# Editing a minibinder against an Acetobacteraceae lysozyme

A tryptophan in a loop was the landmark of this site on the target, a lysozyme from Acetobacteraceae. A 70-residue minibinder laid its third helix against that side chain, while its second helix lay beside a nearby stretch of loop.

Target sequence: MMSILVTSMTSSDLDQAVSLICSFEGFRSRPYADVTGTPTVGYGSTYWHGQRVTLTSPESVNEGEAREAVAEEAQRVMTALKSSVRASLAPNQWAALTSFAYNVGLSACLDSTLVRLVNEQQLDKAADQFLLWDKSKGQVIQGLLNRRKAERALFLGNANV

Starting binder: SELEEYRRKLRVAEASRDPHLARSAEYYFMEYQAAKRRLEAAGDSPAAEAEEGDYYNYRDQYRALLHKLQ

Here is the predicted structure of the unmutated complex.
Amino acid sequence: MMSILVTSMTSSDLDQAVSLICSFEGFRSRPYADVTGTPTVGYGSTYWHGQRVTLTSPESVNEGEAREAVAEEAQRVMTALKSSVRASLAPNQWAALTSFAYNVGLSACLDSTLVRLVNEQQLDKAADQFLLWDKSKGQVIQGLLNRRKAERALFLGNANV
Amino acid sequence: SELEEYRRKLRVAEASRDPHLARSAEYYFMEYQAAKRRLEAAGDSPAAEAEEGDYYNYRDQYRALLHKLQ
């Protein structure tokens, strides 16, 4: 198995993405409704052991398992981003996009003005687009804005993750 | 059309009993259409840059909600 090279390259951008995601999702051992009303558990997981999370699920999840679930999902998201985004980006930029897509949804991210600007090599303008994704149900959510600012800073190379 | 897609997605959201998602989609669709009209009306005027920003922002938010309605 020739996975060493892939693991080394992936772990740098993936580690940054996982750290950022976990820092903002927070850990919850039991199901809860997130700010959009979506049943969620662990570090922002909407699926658990292959099943959609429901608010009535009786199981408590382990934090280590939750972090592993983040890493698995973040890897899938990042792989999809790398296959669809037509720009050459640094590891911190992949991590910022992965954290963003993890939170807003992969399809929404790929369909966004942010990614269009990335593809057009307008990276400073793309970075500012993060800040526009700060609302839920029409209202600014400070936690989302704080997350968008951190993602923007990481994308610009100004973040300590 | 975008109107036909919007109406179809809204009916799915209502059938799934997700009124928050349906109301959010309605809000952003209306703002997106309004911003589009303002951008068209602005032409080459100084207002066009701000209206273009609103147009893309509301379009992005609306399209993000469409993805959730699938």
């Amino acid at each position: 198995m020739m996975s060493i090279l892939v693991t080394s390259m992936t772990s740098s951008d993936l580690d940054q993405a996982v750290s950022l995601i976990c820092s903002f999702e927070g850990f919850r051992s039991r199901p809860y409704a997130d700010v959009t009303g979506t049943p969620t558990v662990g570090y922002g997981s909407t699926y658990w052991h292959g099943q959609r999370v429901t608010l009535t699920s009786p199981e408590s999840v382990n934090e280590g398992e939750a972090r592993e679930a983040v890493a698995e999902e973040a890897q899938r998201v990042m792989t999809a981003l790398k296959s669809s985004v037509r720009a050459s980006l640094a590891p911190n930029q992949w991590a910022a996009l992965t954290s963003f897509a993890y939170n807003v949804g992969l399809s929404a991210c790929l369909d966004s003005t942010l990614v269009r600007l990335v593809n057009e090599q307008q990276l400073d303008k793309a970075a500012d687009q993060f800040l526009l994704w700060d609302k839920s149900k029409g209202q600014v959510i400070q936690g989302l804005l704080n997350r968008r600012k951190a993602e923007r800073a990481l994308f610009l190379g100004n973040a300590n993750v | 059309s975008e109107l036909e897609e919007y109406r179809r997605k809204l009916r799915v959201a209502e059938a799934s009993r997700d009124p928050h998602l349906a109301r959010s989609a309605e809000y952003y669709f209306m703002e997106y259409q309004a911003a589009k009209r303002r951008l068209e009306a602005a032409g080459d005027s100084p207002a066009a840059e701000a209206e273009e920003g609103d147009y893309y922002n509301y379009r992005d938010q609306y399209r993000a909600l469409l993805h959730k309605l699938q």

All structures and binding changes described here were predicted by computation, and none was observed experimentally. Each mutant was made from, and compared with, the incumbent, the best design up to that point.

## S24Y+Q61L

Binder Ser24, on helix 2, grazed target Lys137, and Gln61, on helix 3, rested against target Trp133. S24Y+Q61L was predicted to underperform the incumbent. The mutant had no reliable pose. Either larger or less polar side chains may have fitted poorly here, but the edits could not be separated.

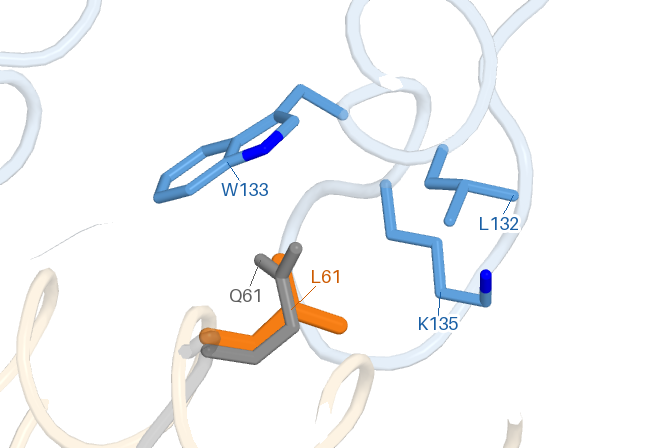
Q61L beside target Leu132, Trp133 and Lys135, with the old side chain gray, the new one orange and target residues blue. In every panel, a dashed line is a polar contact in that particular model; the text goes by what most predictions agree on, which may be fewer bonds.

## D60A+Q61N

On helix 3, binder Asp60 lay against target Ser112, Thr113 and Trp133 and hydrogen-bonded to the backbone and side chain of Thr113. Its neighbour Gln61 also met Trp133. Carrying D60A+Q61N, the binder was greatly impaired in predicted binding. No convincing complex emerged. Alanine could not supply the carboxylate's hydrogen bonds, although shortening Gln61 may also have mattered.

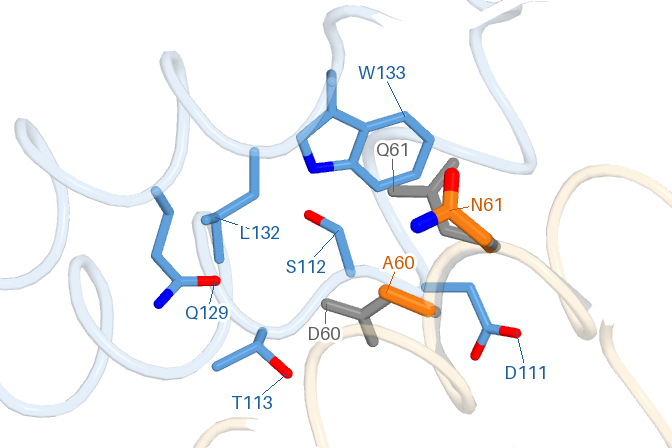
D60A+Q61N laid onto the earlier design's pose, near target Ser112, Thr113, Leu132 and Trp133.

## R63Y

Binder Arg63, on helix 3, formed a salt bridge with target Asp111. The R63Y mutant was dropped, being predicted to bind far worse. Its placement was uncertain. The charge was gone, but the difficulty may instead have been fitting a large, rigid ring beside Asp111.

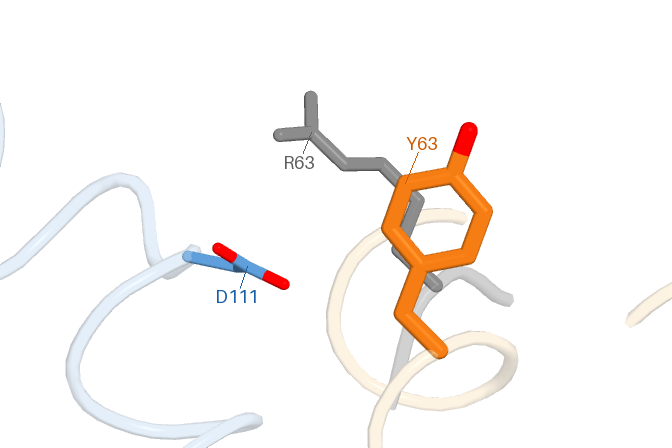
R63Y beside target Asp111.

## A64L

The methyl group of binder Ala64, on helix 3, sat against target Trp133. Under A64L, the modelled interaction was strongly disfavoured. No dependable pose was found. Leucine probably needed more room than the tryptophan left it.

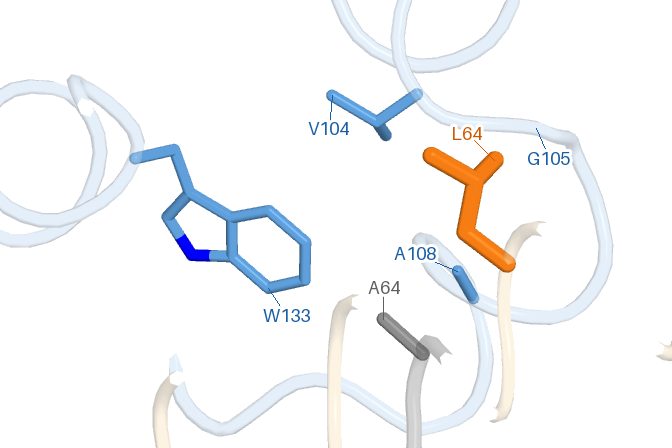
A64L near target Val104, Gly105, Ala108 and Trp133.

## R23E

Binder Arg23, on helix 2, made no lasting contact with the target. The predicted effect of R23E was stronger binding, and the edit was carried forward. Glu23 formed a salt bridge with target Lys137, so the charge reversal plausibly gave that lysine a partner where a like charge had been.

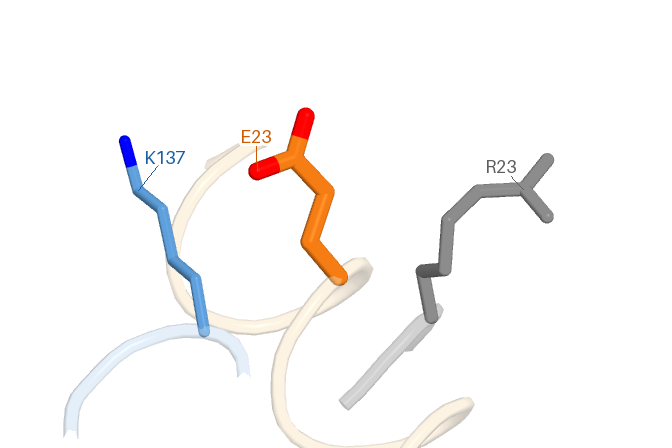
R23E beside target Lys137.

## Y56H+N57H

On helix 3, binder Tyr56 brushed target Thr113 and Arg116, while Asn57 leaned on target Leu132. Y56H+N57H underperformed the incumbent by a wide computed margin. The mutant could not be placed reliably, leaving no contacts to show which histidine was responsible.

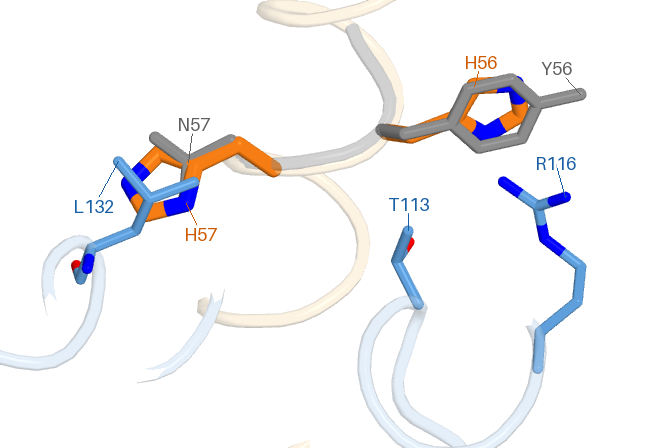
Y56H+N57H laid onto the earlier design's pose, near target Thr113, Arg116 and Leu132.

## Y27W

Binder Tyr27, on helix 2, lay against target Gly138. With Y27W, the binder was impaired in predicted binding. Trp27 held no steady contact. Glycine leaves its backbone accessible to a flat ring, and the larger indole perhaps could not settle there as tyrosine had.

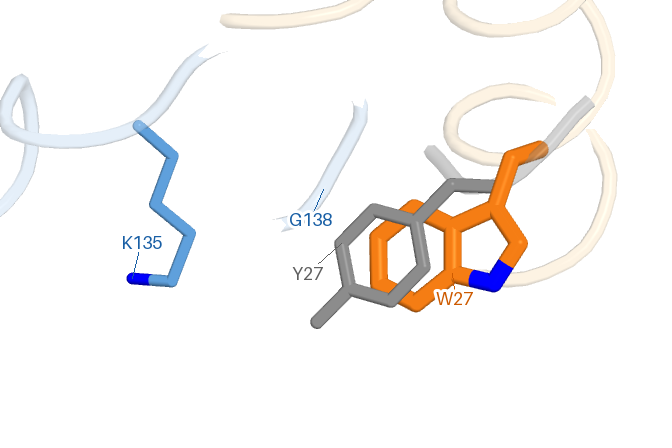
Y27W near target Lys135 and Gly138.

## N57F

Binder Asn57 rested on target Leu132. N57F was expected to bind much worse and was discarded. It yielded no trustworthy pose. Although a leucine often suits a hydrophobic partner, this position may have lacked the space for a ring.

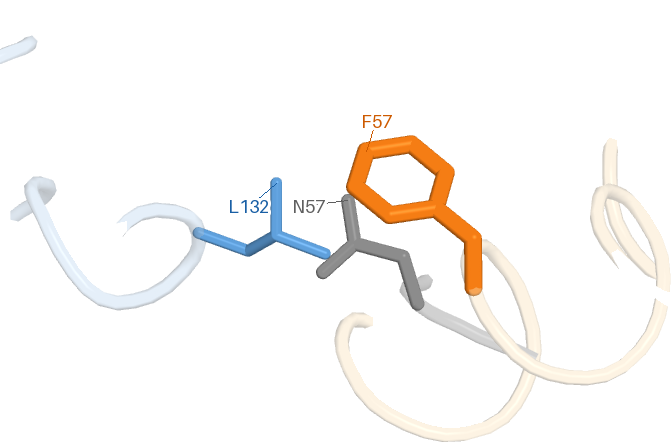
N57F beside target Leu132.

## H67R

Near the end of helix 3, binder His67 sat against target Ser107 and Ala108. Under H67R, the computed interaction was heavily disfavoured. The binding geometry was unresolved. Target Asp111 offered an opposite charge nearby, but long, flexible arginine may have been unable to reproduce the compact ring's fit.

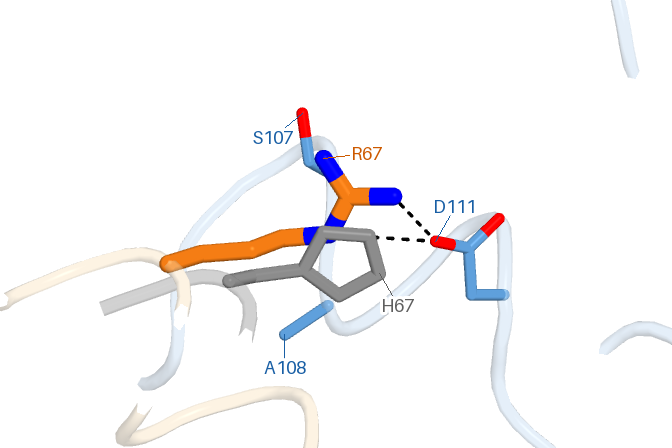
H67R near target Ser107, Ala108 and Asp111.

## N57D+R63A

Binder Asn57 touched target Leu132, and binder Arg63 lay against target Asp111 in a salt bridge. N57D+R63A was predicted to make binding much weaker. No clear pose resulted. Adding an acid and removing a base made helix 3 more negative, which possibly suited the surface around Asp111 poorly.

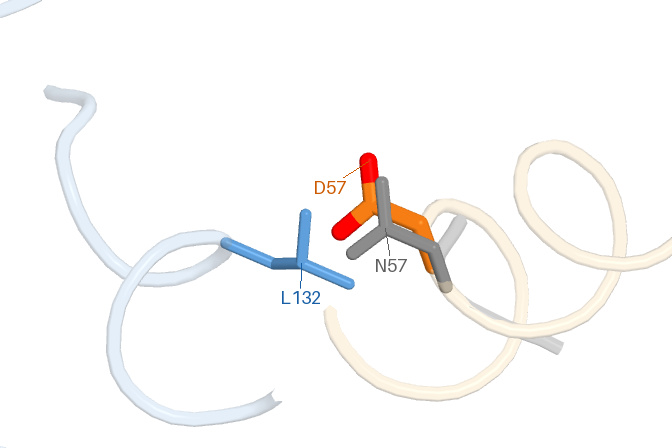
N57D laid onto the earlier design's pose, beside target Leu132.

## S24E+Y56E

In the incumbent, binder Ser24 hydrogen-bonded to the backbone of target Lys137, and Tyr56 only skimmed target Thr113 and Arg116. S24E+Y56E far outperformed the incumbent in predicted binding, and both edits joined R23E.

Glu24 kept the backbone bond, added a hydrogen bond to target Ser136 and nestled against Ser136 and Lys137. Glu56 formed a salt bridge with Arg116. Meanwhile, binder His20 lost its contact with Lys137, and binder Arg63 its salt bridge with target Asp111. Placing acids beside the target's basic residues apparently outweighed those losses, though neither edit could be credited alone.

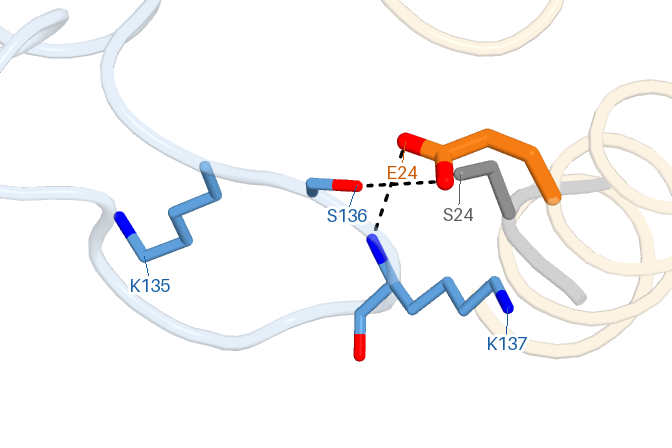
S24E near target Lys135, Ser136 and Lys137.

## N57D

Binder Asn57 still lay against target Leu132. Carrying N57D, the binder had poorer predicted binding than the new incumbent. Asp57 kept the contact, so lost packing did not explain the result. A charge beside a nonpolar side chain may have cost more to strip of water than the similarly shaped amide.

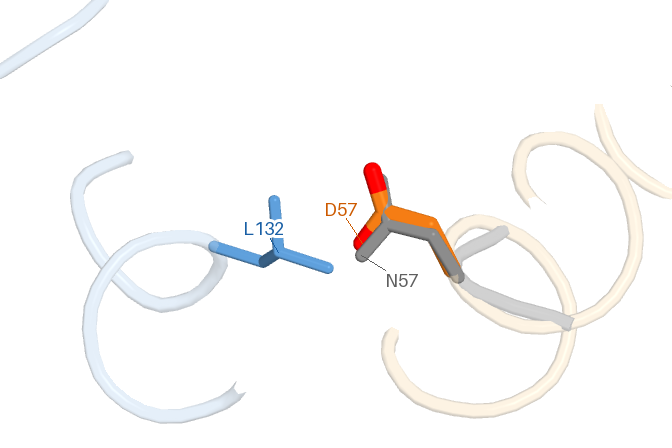
N57D beside target Leu132.

## Y28F

Binder Tyr28, on helix 2, lightly touched the target loop from Lys135 to Gly138. Y28F was set aside, with worse modelled binding. Phe28 grazed only Lys135, suggesting that the hydroxyl had helped the ring engage the rest of the loop.

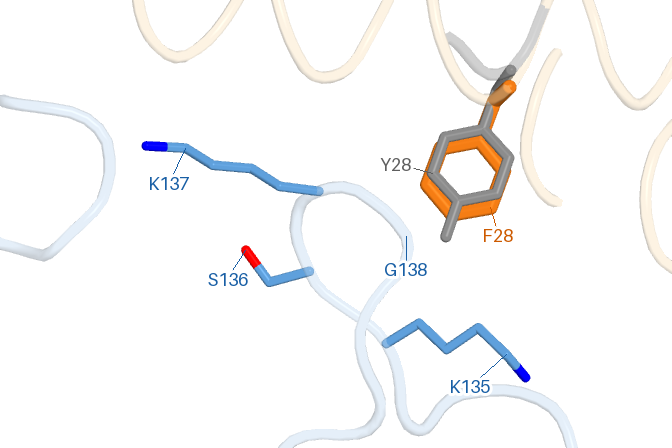
Y28F near target Lys135, Ser136, Lys137 and Gly138.

## A25L

Binder Ala25, on helix 2, had no persistent target contact. Under A25L, the predicted interaction was favoured, and this mutant became the incumbent. Leu25 had no such contact either, so the contacts left the gain unexplained. Leucine may have steadied the binder's own helices.

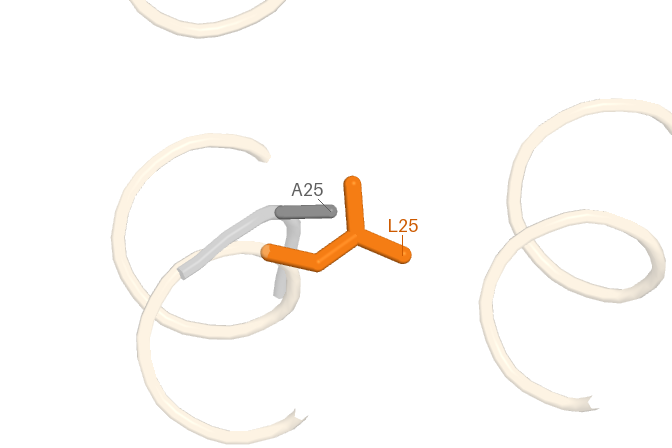
A25L, with no target residue close enough to be drawn.

## Y28E+R63H

Binder Tyr28 now rested on target Lys137 and hydrogen-bonded to the Gly138 backbone, while binder Arg63 scarcely reached target Asp111. The expected effect of Y28E+R63H was weaker binding. His63 hydrogen-bonded to Asp111, and binder Arg59 to target Thr113. However, Glu28 made no stable contact, and binder Glu24 no longer packed against target Ser136. The losses along helix 2 probably exceeded the gains on helix 3.

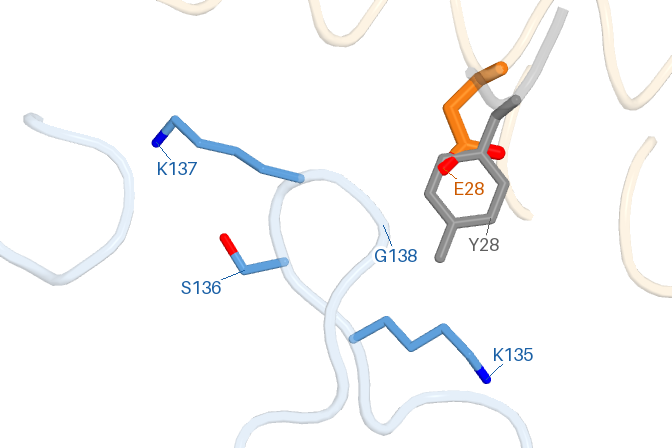
Y28E beside the target loop from Lys135 to Gly138.

## D60L

Binder Asp60 sat among target Ser112, Thr113 and Trp133, hydrogen-bonded to Thr113. D60L fell far short of the incumbent in predicted binding. No credible pose remained. Leucine branches like aspartate but its side chain accepts no hydrogen bonds, so this mutant, like the earlier one containing D60A, pointed to a need for polar atoms here.

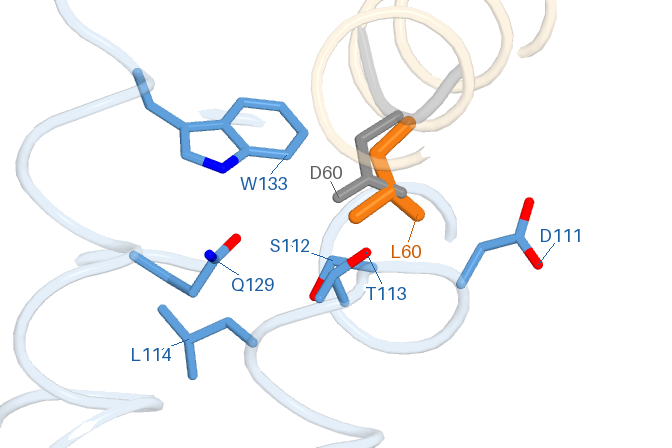
D60L laid onto the earlier design's pose, near target Ser112, Thr113 and Trp133.

## Y27S

Binder Tyr27 lay across target Lys137 and Gly138. Carrying Y27S, the binder was severely impaired in modelled binding. Ser27 had no steady contact, and its neighbours suffered too: Glu23 lost its salt bridge to Lys137, Glu24 its packing against target Ser136, and Tyr28 its bond to the Gly138 backbone. The ring seemed to support the whole arrangement against this loop.

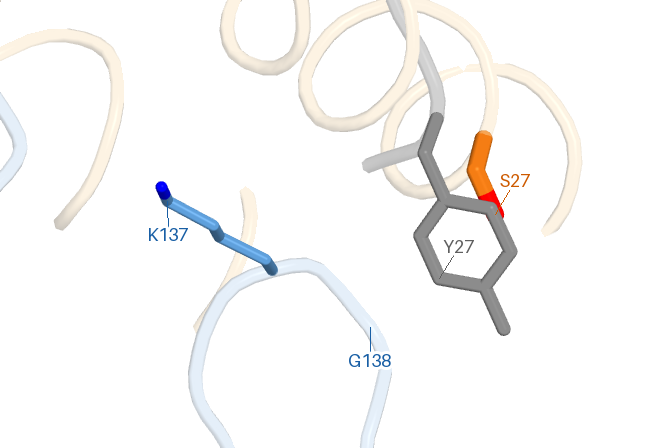
Y27S near target Lys137 and Gly138.

## E24T+Y28E

Binder Glu24 packed against and hydrogen-bonded to target Ser136 and Lys137, while binder Tyr28 met Lys137 and the Gly138 backbone. E24T+Y28E was predicted to bind worse and was not kept. Thr24 retained only packing against Lys137, and Glu28 just brushed Gly138. Binder Glu23 lost its salt bridge, and Tyr27 its packing, with Lys137. Together the edits probably loosened the hold on the loop.

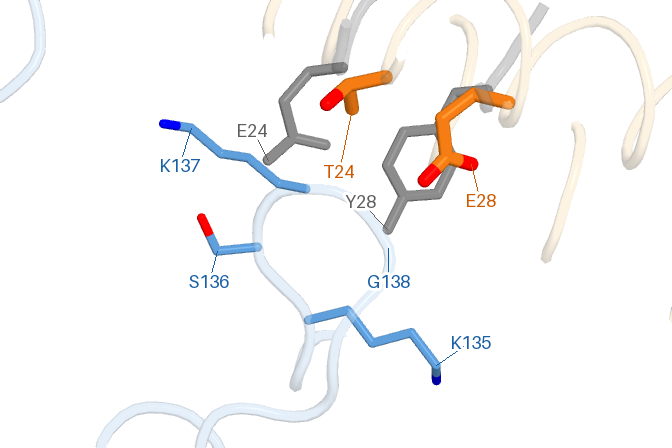
E24T+Y28E near target Lys135, Ser136, Lys137 and Gly138.

## R23E+S24E+A25L+Y56E and what the target wanted

The best design overall carried R23E+S24E+A25L+Y56E. It was predicted to bind far better than the start, with a confidently modelled interface.

Final binder: SELEEYRRKLRVAEASRDPHLAEELEYYFMEYQAAKRRLEAAGDSPAAEAEEGDYENYRDQYRALLHKLQ

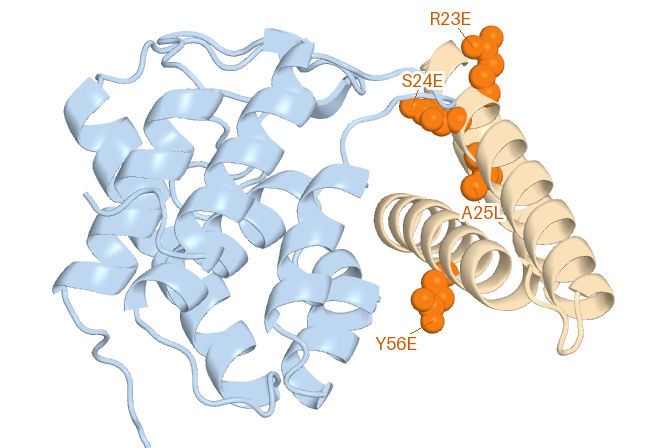
The final complex, with the target pale blue, the binder pale orange and side chains that differ from the start as orange spheres.

On binder helix 3, the predictions favoured a close fit around target Trp133: a hydrogen-bonding Asp60 for target Thr113, a small Ala64 against the indole, and a neutral, compact Asn57 at target Leu132. Binder Gln61 lay on Trp133 and bonded to the Leu132 backbone. Farther along, binder His67 met target Ser107, Ala108 and Asp111, and binder Lys68 hydrogen-bonded to target Thr36.

Around the target's basic residues, they favoured binder acids: Glu23 and Glu24 at Lys137 and its loop, and Glu56 at Arg116. They also preferred tyrosines at binder positions 27 and 28 against target Lys137 and Gly138, and leucine over alanine at position 25.

The changes to avoid, by these predictions, were bulk at binder positions 57 and 64, a nonpolar residue at 60, tyrosine at 63, arginine at 67, and replacement of either loop-facing tyrosine. Negative charge seemed to help only where it found a partner, since mutants with an acid at 28 or 57 all fared worse.